Researcher: The starting design is a nanobody against a SmpA/OmlA domain-containing lipoprotein from Vibrio.

Target: MKRTTSLSLMMFCLLGMTACSSVETGRPINYSMMERFTLGISTQENVKLTLGHPQAVVYVDDRTVYQYRFLKKTYNTKYIQAVDLVFNKQQRLIDITINDGQNDMLE

Starting nanobody: QVQLQESGGGLVQAGGSLRLSCAASGQTSSINQMGWFRQAPGKEREFVALIRWSSGTTYYADSVQGRFTISRDNAETTVYLQMNSLKPEDTAVYYCAALAFYSSGGRGAQNYWGQGTQVTVSS

Folding the sequences together gives this model.
């Protein structure tokens, strides 16, 4: 009697890579690592070493804004993280804003 | 949400002292750190001093190290800035700042600023 590999398991594994369960843009942002940032002290380099390179850099007046964005879409749901870190001319962190939310796709 | 109210500013002669206070209200249990920034006319806002709430660790700008002392009152969620040996260069609007961290599912962190208190040091 011949023993063969399950075609149904192989077919689902080969065609259904884990990407079918979610679609992600950017990297998840770890808020607990951000708790170590110190206003007026932490630098652009400190932030990059901790969070990596920002997805966007925006210049407003004399300030630099690092923007980190993460989007995860799963079945009928959407999860968003949006982090803005503002630096002064001396490259020191002066503002943090975090906006996150879930489940706006059903509207 | 957190509201910050400064007090204690005023006019003082060089070499004198002032004590600033900043009281936090609202969701104060989420505060991670509080401190002071200042802004002189025509200059950008600069860091002065900061205290991390849980550990009590303090940080100072080089220009104020040894002259200014930040402290806190845990029961009232209030920070103080004792400013000694004041110089005309310390003249600025002093702003209280707080950074709060919240649980996920809403705003995760927020920076709050007071409206500022004027400190004027005359020679």
């Amino acid at each position: 009697m011949k023993r063969t590999t399950s075609l149904s398991l192989m077919m689902f594994c080969l065609l259904g890579m884990t990407a079918c369960s979610s679609v992600e843009t950017g990297r998840p942002i770890n808020y607990s690592m951000m708790e170590r940032f110190t206003l007026g002290i932490s630098t652009q380099e400190n932030v990059k070493l901790t969070l990596g390179h920002p997805q966007a850099v925006v210049y407003v007046d004399d300030r630099t804004v690092y923007q980190y964005r993460f989007l995860k879409k799963t079945y009928n749901t959407k999860y968003i993280q949006a982090v803005d870190l503002v630096f002064n001319k001396q490259q020191r962190l002066i503002d943090i804003t975090i906006n996150d939310g879930q489940n706006d796709m059903l509207e | 949400q957190v509201q910050l109210q400064e007090s204690g500013g005023g006019l003082v002669q060089a070499g004198g002292s002032l004590r600033l206070s900043c009281a936090a209200s609202g969701q104060t249990s989420s505060i991670n750190q509080m401190g002071w920034f200042r802004q002189a006319p025509g200059k950008e806002r600069e860091f002065v001093a900061l205290i991390r709430w849980s550990s009590g660790t303090t940080y100072y700008a080089d220009s104020v190290q040894g002259r200014f002392t930040i402290s806190r009152d845990n029961a009232e969620t209030t920070v103080y800035l004792q400013m000694n040996s004041l110089k005309p260069e310390d003249t600025a609007v002093y702003y209280c700042a707080a950074l709060a961290f919240y649980s996920s599912g809403g705003r995760g962190a927020q920076n709050y600023w007071g409206q500022g208190t004027q400190v004027t040091v005359s020679s």

Numbering each chain sequentially, how does it sit?

Modeller: Nothing here is measured; all structures and binding effects are computed. The target's loop from Phe37 to Ile41 is held by binder Gln33 in CDR1, Leu50, Arg52 and Tyr59 in CDR2, and Phe37 and Phe47 in the framework. CDR3 spans the target's helical Met34 and Glu35 and its strand from Ile94 to Ile98. Each variant carries one binder mutation and is compared with the reference, the best design so far.

Researcher: Where does the tyrosine 59 to leucine variant land relative to the reference?

Modeller: On par, as predicted. Tyr59 lies against target Thr38 and Ile41. Leucine keeps only Ile41, but binder Leu50 picks up Thr38, perhaps compensating. Tyrosine stays.

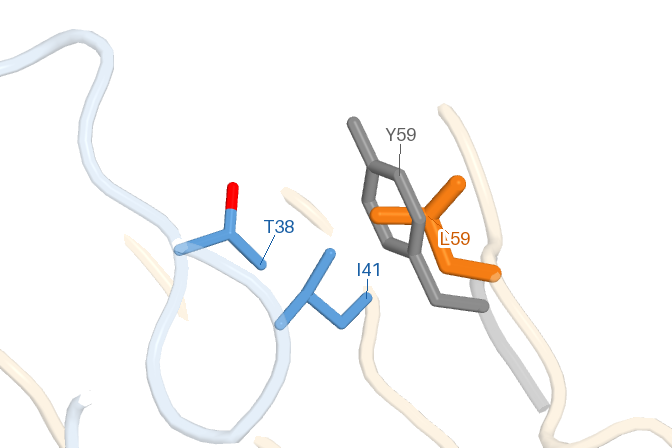
Tyrosine 59 (gray) to leucine (orange), with target Thr38 and Ile41 (blue). The close-ups each come from a single predicted structure, whose polar contacts are dashed; the text goes by what most predictions agree on, which may be fewer bonds.

Researcher: Which direction does binding move with glycine 106 to serine, in CDR3?

Modeller: Predicted binding stays flat. Glycine only grazes target Asp100, and serine merely brushes that residue and target Gly101, so glycine remains.

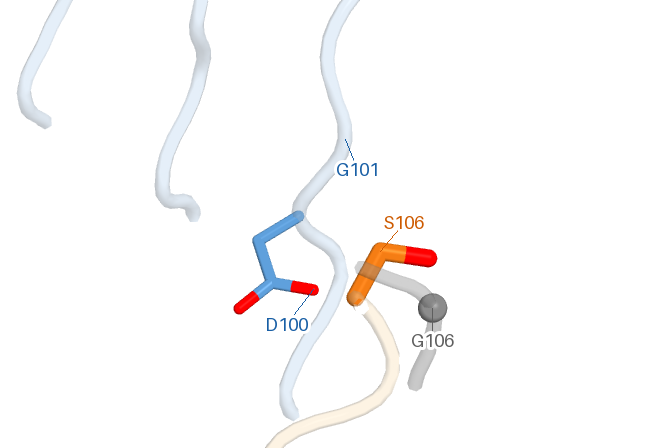
Glycine 106 to serine, with target Asp100 and Gly101.

Researcher: Hypothetically, would alanine 109 to proline make binding worse or better?

Modeller: Better, the model predicts. This CDR3 residue gives up a backbone hydrogen bond with target Ile98, but its ring nestles among target Tyr31, Met34 and Ile98. Binder Gly108 also gains a backbone bond to target Asp100. Wider nonpolar contact and a stiffer loop plausibly help. Pro109 joins the reference.

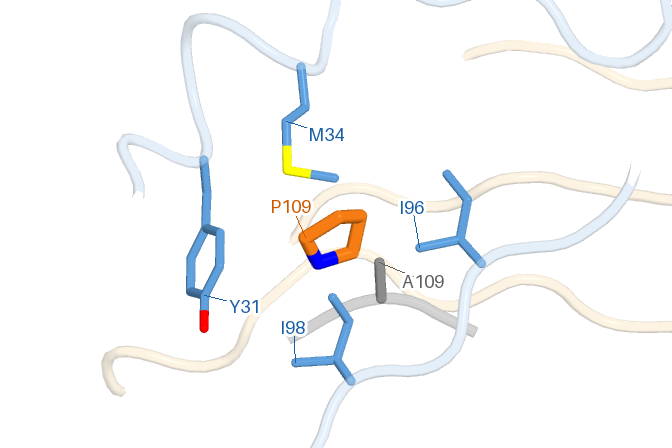
Alanine 109 to proline, with target Tyr31, Met34, Ile96 and Ile98.

Researcher: Would the phenylalanine 101 to leucine variant bind less well than the reference?

Modeller: Yes, less well in the prediction. The CDR3 ring covers target Met34 and Glu35, whereas leucine reaches only Glu35, and binder Leu99 loses target Leu39. The smaller side chain seems unable to span the helix surface.

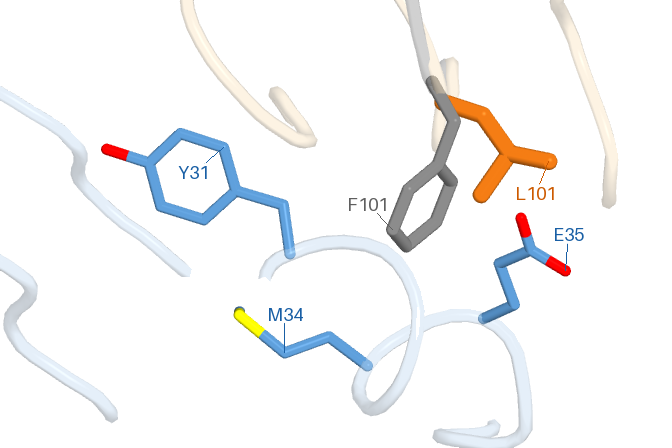
Phenylalanine 101 to leucine, with target Tyr31, Met34 and Glu35.

Researcher: Where does proline 109 to leucine land?

Modeller: Below the reference in predicted binding. Leucine touches target Met34 and Glu35, abandoning Tyr31 and Ile98, while binder Phe101 loses target Met34. Binder Tyr102 gains contacts, but apparently too little to offset the disruption. Proline stays.

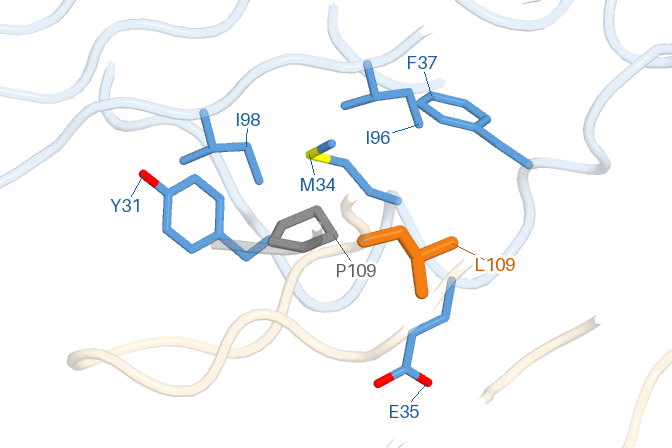
Proline 109 to leucine, with target Tyr31, Met34, Glu35 and Ile98.

Researcher: Which way does binding move with arginine 52 to tyrosine?

Modeller: Sharply downward, by the prediction. Arginine hydrogen-bonds to target Thr38 and to the backbone of target Glu35 and Phe37. Tyrosine holds only Thr38. A rigid ring probably cannot reach those backbone carbonyls as a flexible, positively charged chain can.

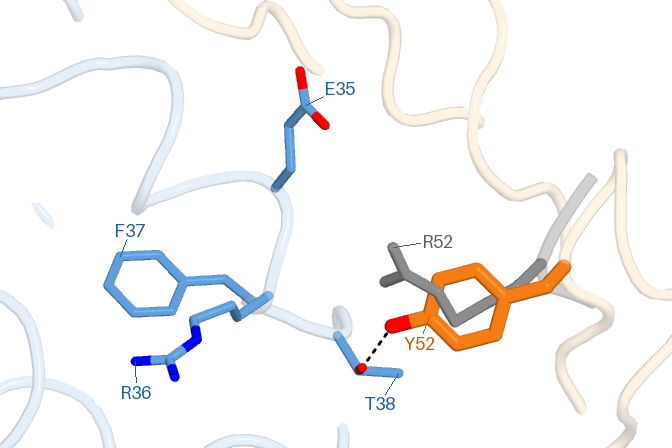
Arginine 52 to tyrosine, with target Glu35 through Thr38.

Researcher: Would leucine 50 to phenylalanine make it a worse binder or a better one?

Modeller: Worse, as modelled. Both side chains rest against target Leu39, so the ring adds no partner, and binder Phe37 loses target Gly40. The extra bulk may crowd this spot.

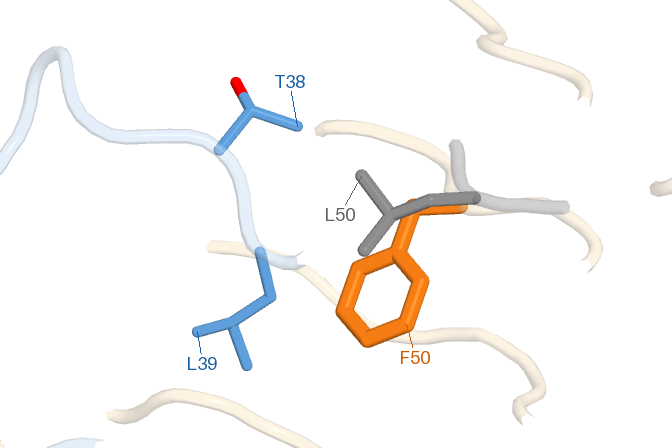
Leucine 50 to phenylalanine, with target Thr38 and Leu39.

Researcher: Would proline 109 to serine bind less well?

Modeller: No, it is expected to bind about as well, though in a changed pose. Serine leaves proline's nonpolar patch and hydrogen-bonds to target Asp95, while binder Gly108 and Gln110 pair backbones with target Ile98 and Ile96, respectively. That pairing may make up the loss. The reference keeps proline.

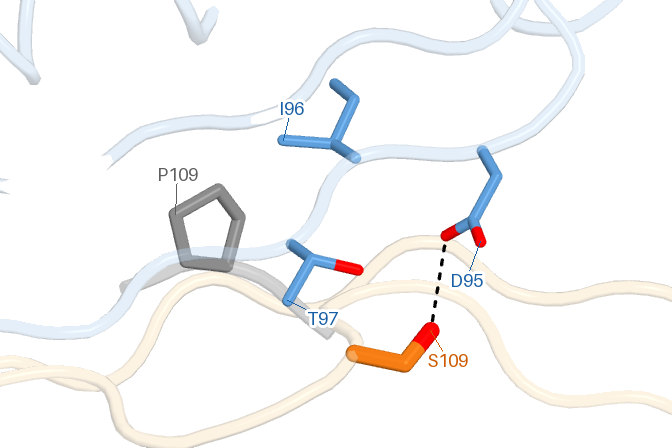
Proline 109 to serine, with the old binder laid onto the new pose beside target Asp95, Ile96 and Thr97.

Researcher: Where does the arginine 52 to asparagine variant fall?

Modeller: Below the reference, the model says. Asparagine is polar but seemingly too short to replace arginine's hydrogen bonds, and it makes no lasting target contact. Binder Leu50 also slips off target Leu39.

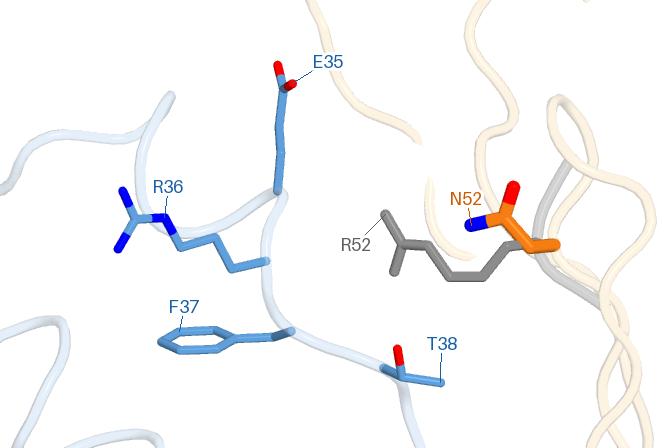
Arginine 52 to asparagine, with target Glu35 through Thr38.

Researcher: Which direction does binding take with glutamine 110 to arginine?

Modeller: Upward, as predicted. This CDR3 glutamine only skims target Ile98, while arginine forms a salt bridge with target Asp100. An underused position now complements an acidic residue, the likely source of the gain. Arg110 joins Pro109 in the reference.

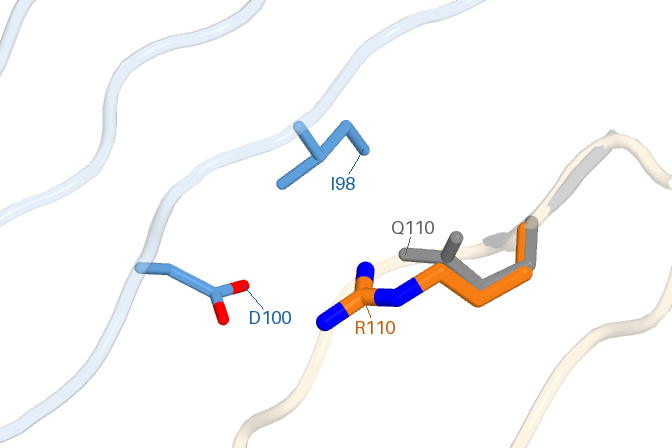
Glutamine 110 to arginine, with target Ile98 and Asp100.

Researcher: Would arginine 107 to glutamine leave binding worse or better?

Modeller: Predicted binding is worse. Arg107, also in CDR3, lies along target Asp100, forming a salt bridge and bonding to its backbone. Neutral glutamine hardly reaches target Asp100 or Tyr31, and binder Gly106 loses a backbone bond to target Tyr79. Positive charge appears useful here too.

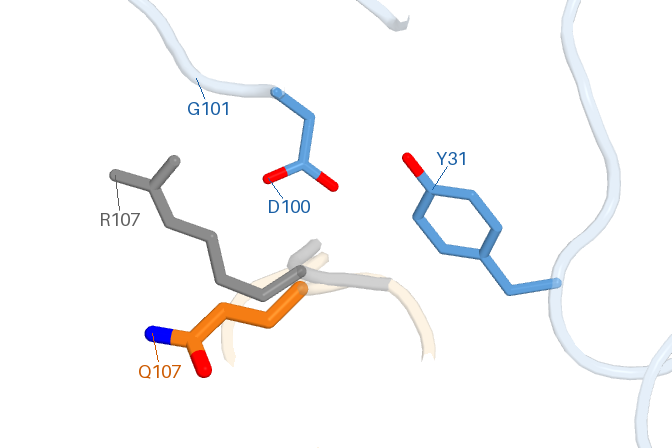
Arginine 107 to glutamine, with target Tyr31, Asp100 and Gly101.

Researcher: Would phenylalanine 101 to isoleucine bind less well than the reference?

Modeller: Yes, it is modelled to bind less well. Like leucine, isoleucine keeps target Glu35 but loses Met34, and binder Leu50 and Leu99 both leave target Leu39. Hydrophobicity alone seems insufficient without the ring's reach.

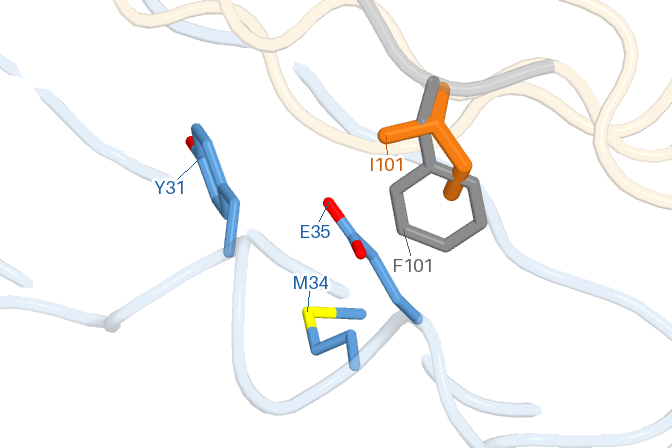
Phenylalanine 101 to isoleucine, with target Tyr31, Met34 and Glu35.

Researcher: Where does glycine 106 to serine land against the current reference?

Modeller: Level again in the prediction. Glycine's backbone now bonds to target Tyr79, and serine trades that for glancing contact with target Tyr31, Tyr79 and Asp100. The bond appears dispensable, but with no gain, glycine stays.

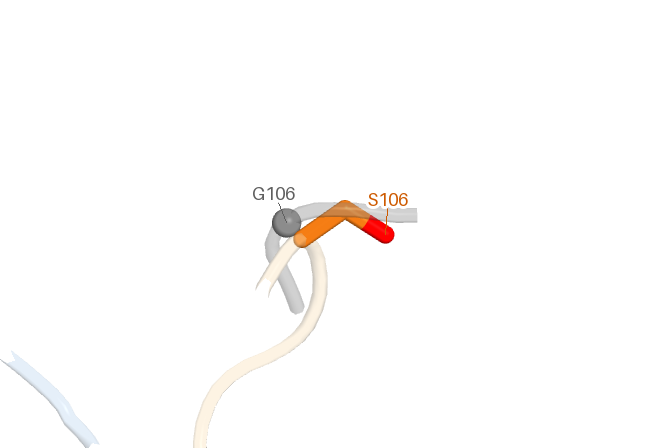
Glycine 106 to serine, with no target residue close enough to draw.

Researcher: Which way does binding go with leucine 50 to tryptophan?

Modeller: Steeply downward, the model predicts. Tryptophan touches target Thr38 as well as Leu39, yet binder Gln33 loses its hydrogen bond to that leucine's backbone and binder Leu99 loses contact with it. As with phenylalanine, bulk probably displaces useful neighbours.

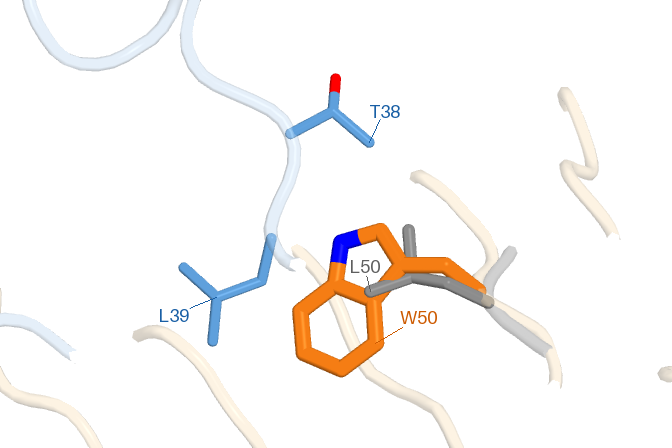
Leucine 50 to tryptophan, with target Thr38 and Leu39.

Researcher: Would glycine 106 to asparagine make binding worse or better?

Modeller: Neither, as computed. Asparagine also gives up the bond to target Tyr79 and sits loosely near it and target Tyr31 and Asp100. The position looks peripheral, and the reference is unchanged.

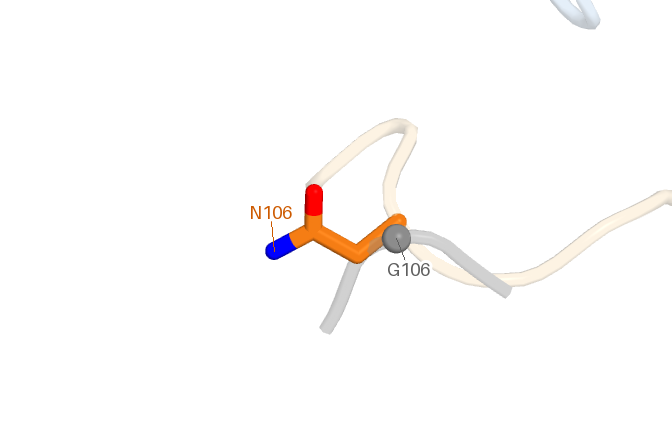
Glycine 106 to asparagine, with no target residue close enough to draw.

Researcher: Would the arginine 52 to glycine variant bind less well?

Modeller: Yes, far less well by prediction. Removing the side chain removes its hydrogen bonds to target Glu35, Phe37 and Thr38, and binder Leu50 loses target Leu39. The contacts don't explain why this costs more than asparagine.

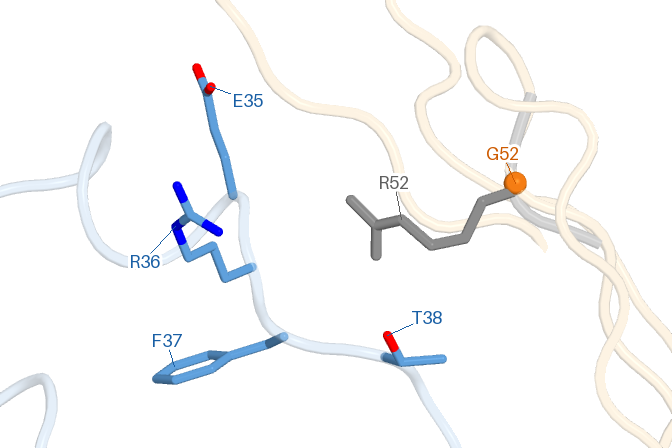
Arginine 52 to glycine, with target Glu35 through Thr38.

Researcher: Where does asparagine 111 to leucine land?

Modeller: Above the reference in predicted binding. This CDR3 asparagine hydrogen-bonds to target Asp95, whereas leucine lies against both Asp95 and target Leu39. Covering that hydrophobic leucine is probably worth more than the polar bond. Leu111 is carried forward.

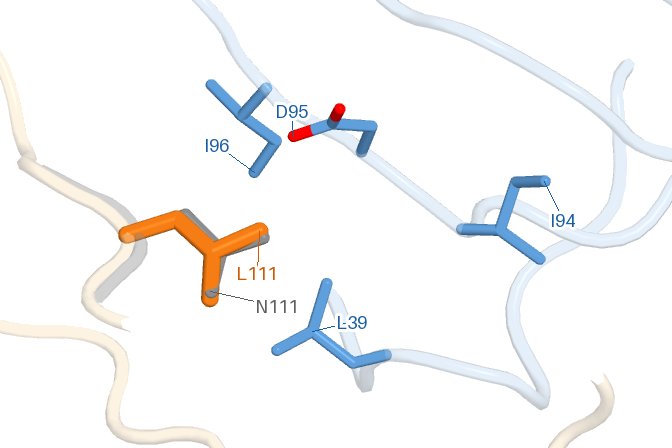
Asparagine 111 to leucine, with target Leu39, Ile94, Asp95 and Ile96.

Researcher: Which direction does binding move with leucine 50 to threonine?

Modeller: Nowhere, as modelled. Threonine exchanges nonpolar contact with target Leu39 for a hydrogen bond to its backbone. Given the aromatic variants, modest size seems more important than hydrophobicity. Leucine stays.

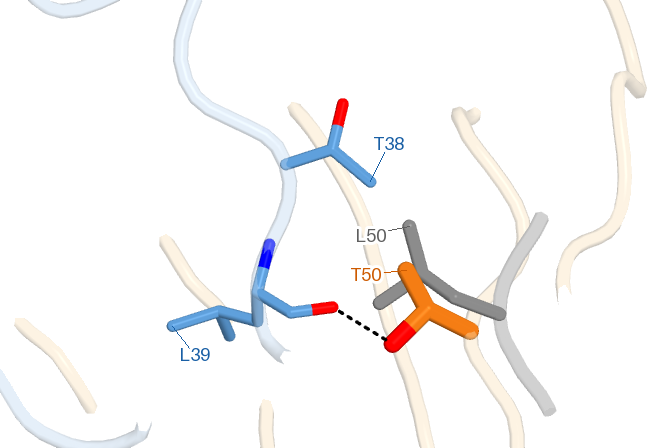
Leucine 50 to threonine, with target Thr38 and Leu39.

Researcher: Would arginine 52 to lysine make it worse or better?

Modeller: Neither, the model predicts. Lysine preserves the bonds to the backbone of target Glu35 and Phe37, and touches Thr38 without bonding to it. Tyrosine kept the Thr38 bond and fared much worse, so the backbone bonds are probably what matter. Arginine remains.

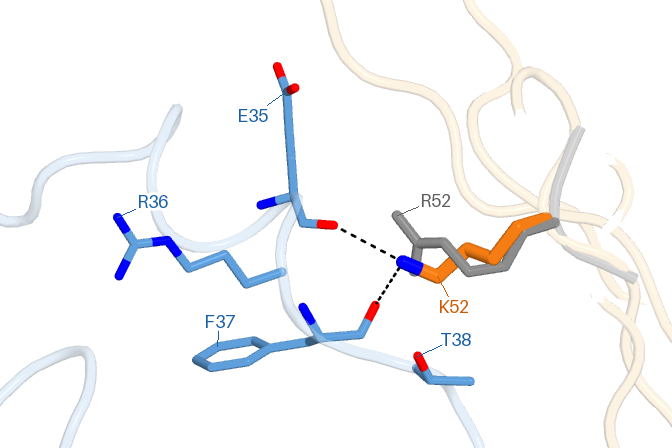
Arginine 52 to lysine, with target Glu35 through Thr38.

Researcher: Which design is best overall?

Modeller: The one combining alanine 109 to proline, glutamine 110 to arginine and asparagine 111 to leucine. It is predicted to bind far better than the start, with a confidently modelled interface.

Final nanobody: QVQLQESGGGLVQAGGSLRLSCAASGQTSSINQMGWFRQAPGKEREFVALIRWSSGTTYYADSVQGRFTISRDNAETTVYLQMNSLKPEDTAVYYCAALAFYSSGGRGPRLYWGQGTQVTVSS

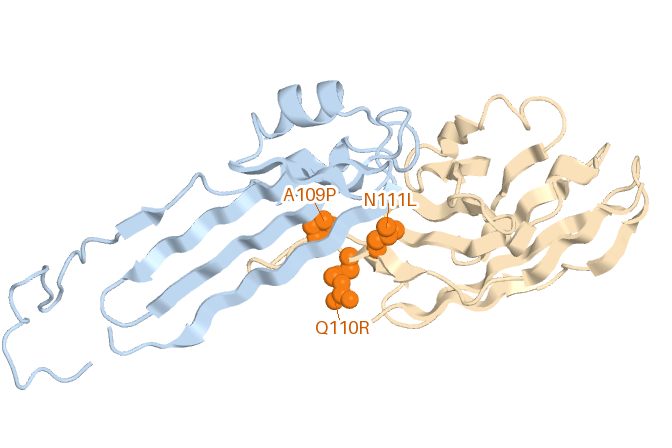
The final complex, with the target pale blue, the binder pale orange and the mutated side chains as orange spheres.

Researcher: What does this target want from a binder?

Modeller: The predictions favor surrounding target Leu39 with nonpolar side chains, here binder Phe37, Leu50, Leu99 and Leu111, while binder Gln33 bonds to the loop's backbone. They favor a long, positive side chain at binder 52 to reach the backbone of target Glu35 and Phe37, and phenylalanine at binder 101 to cover target Met34. Proline suits binder 109, though serine matches it in another pose.

Arginines at binder 107 and 110 are also favored, apparently for target Asp100, although those salt bridges are not among the final model's main contacts, so that explanation is less certain. Binder 59 tolerates leucine, and 106 tolerates small polar residues.

On the binder, the predictions argue against aromatic bulk at 50, short or aromatic residues at 52, branched aliphatics at 101, leucine at 109 and removing the charge at 107.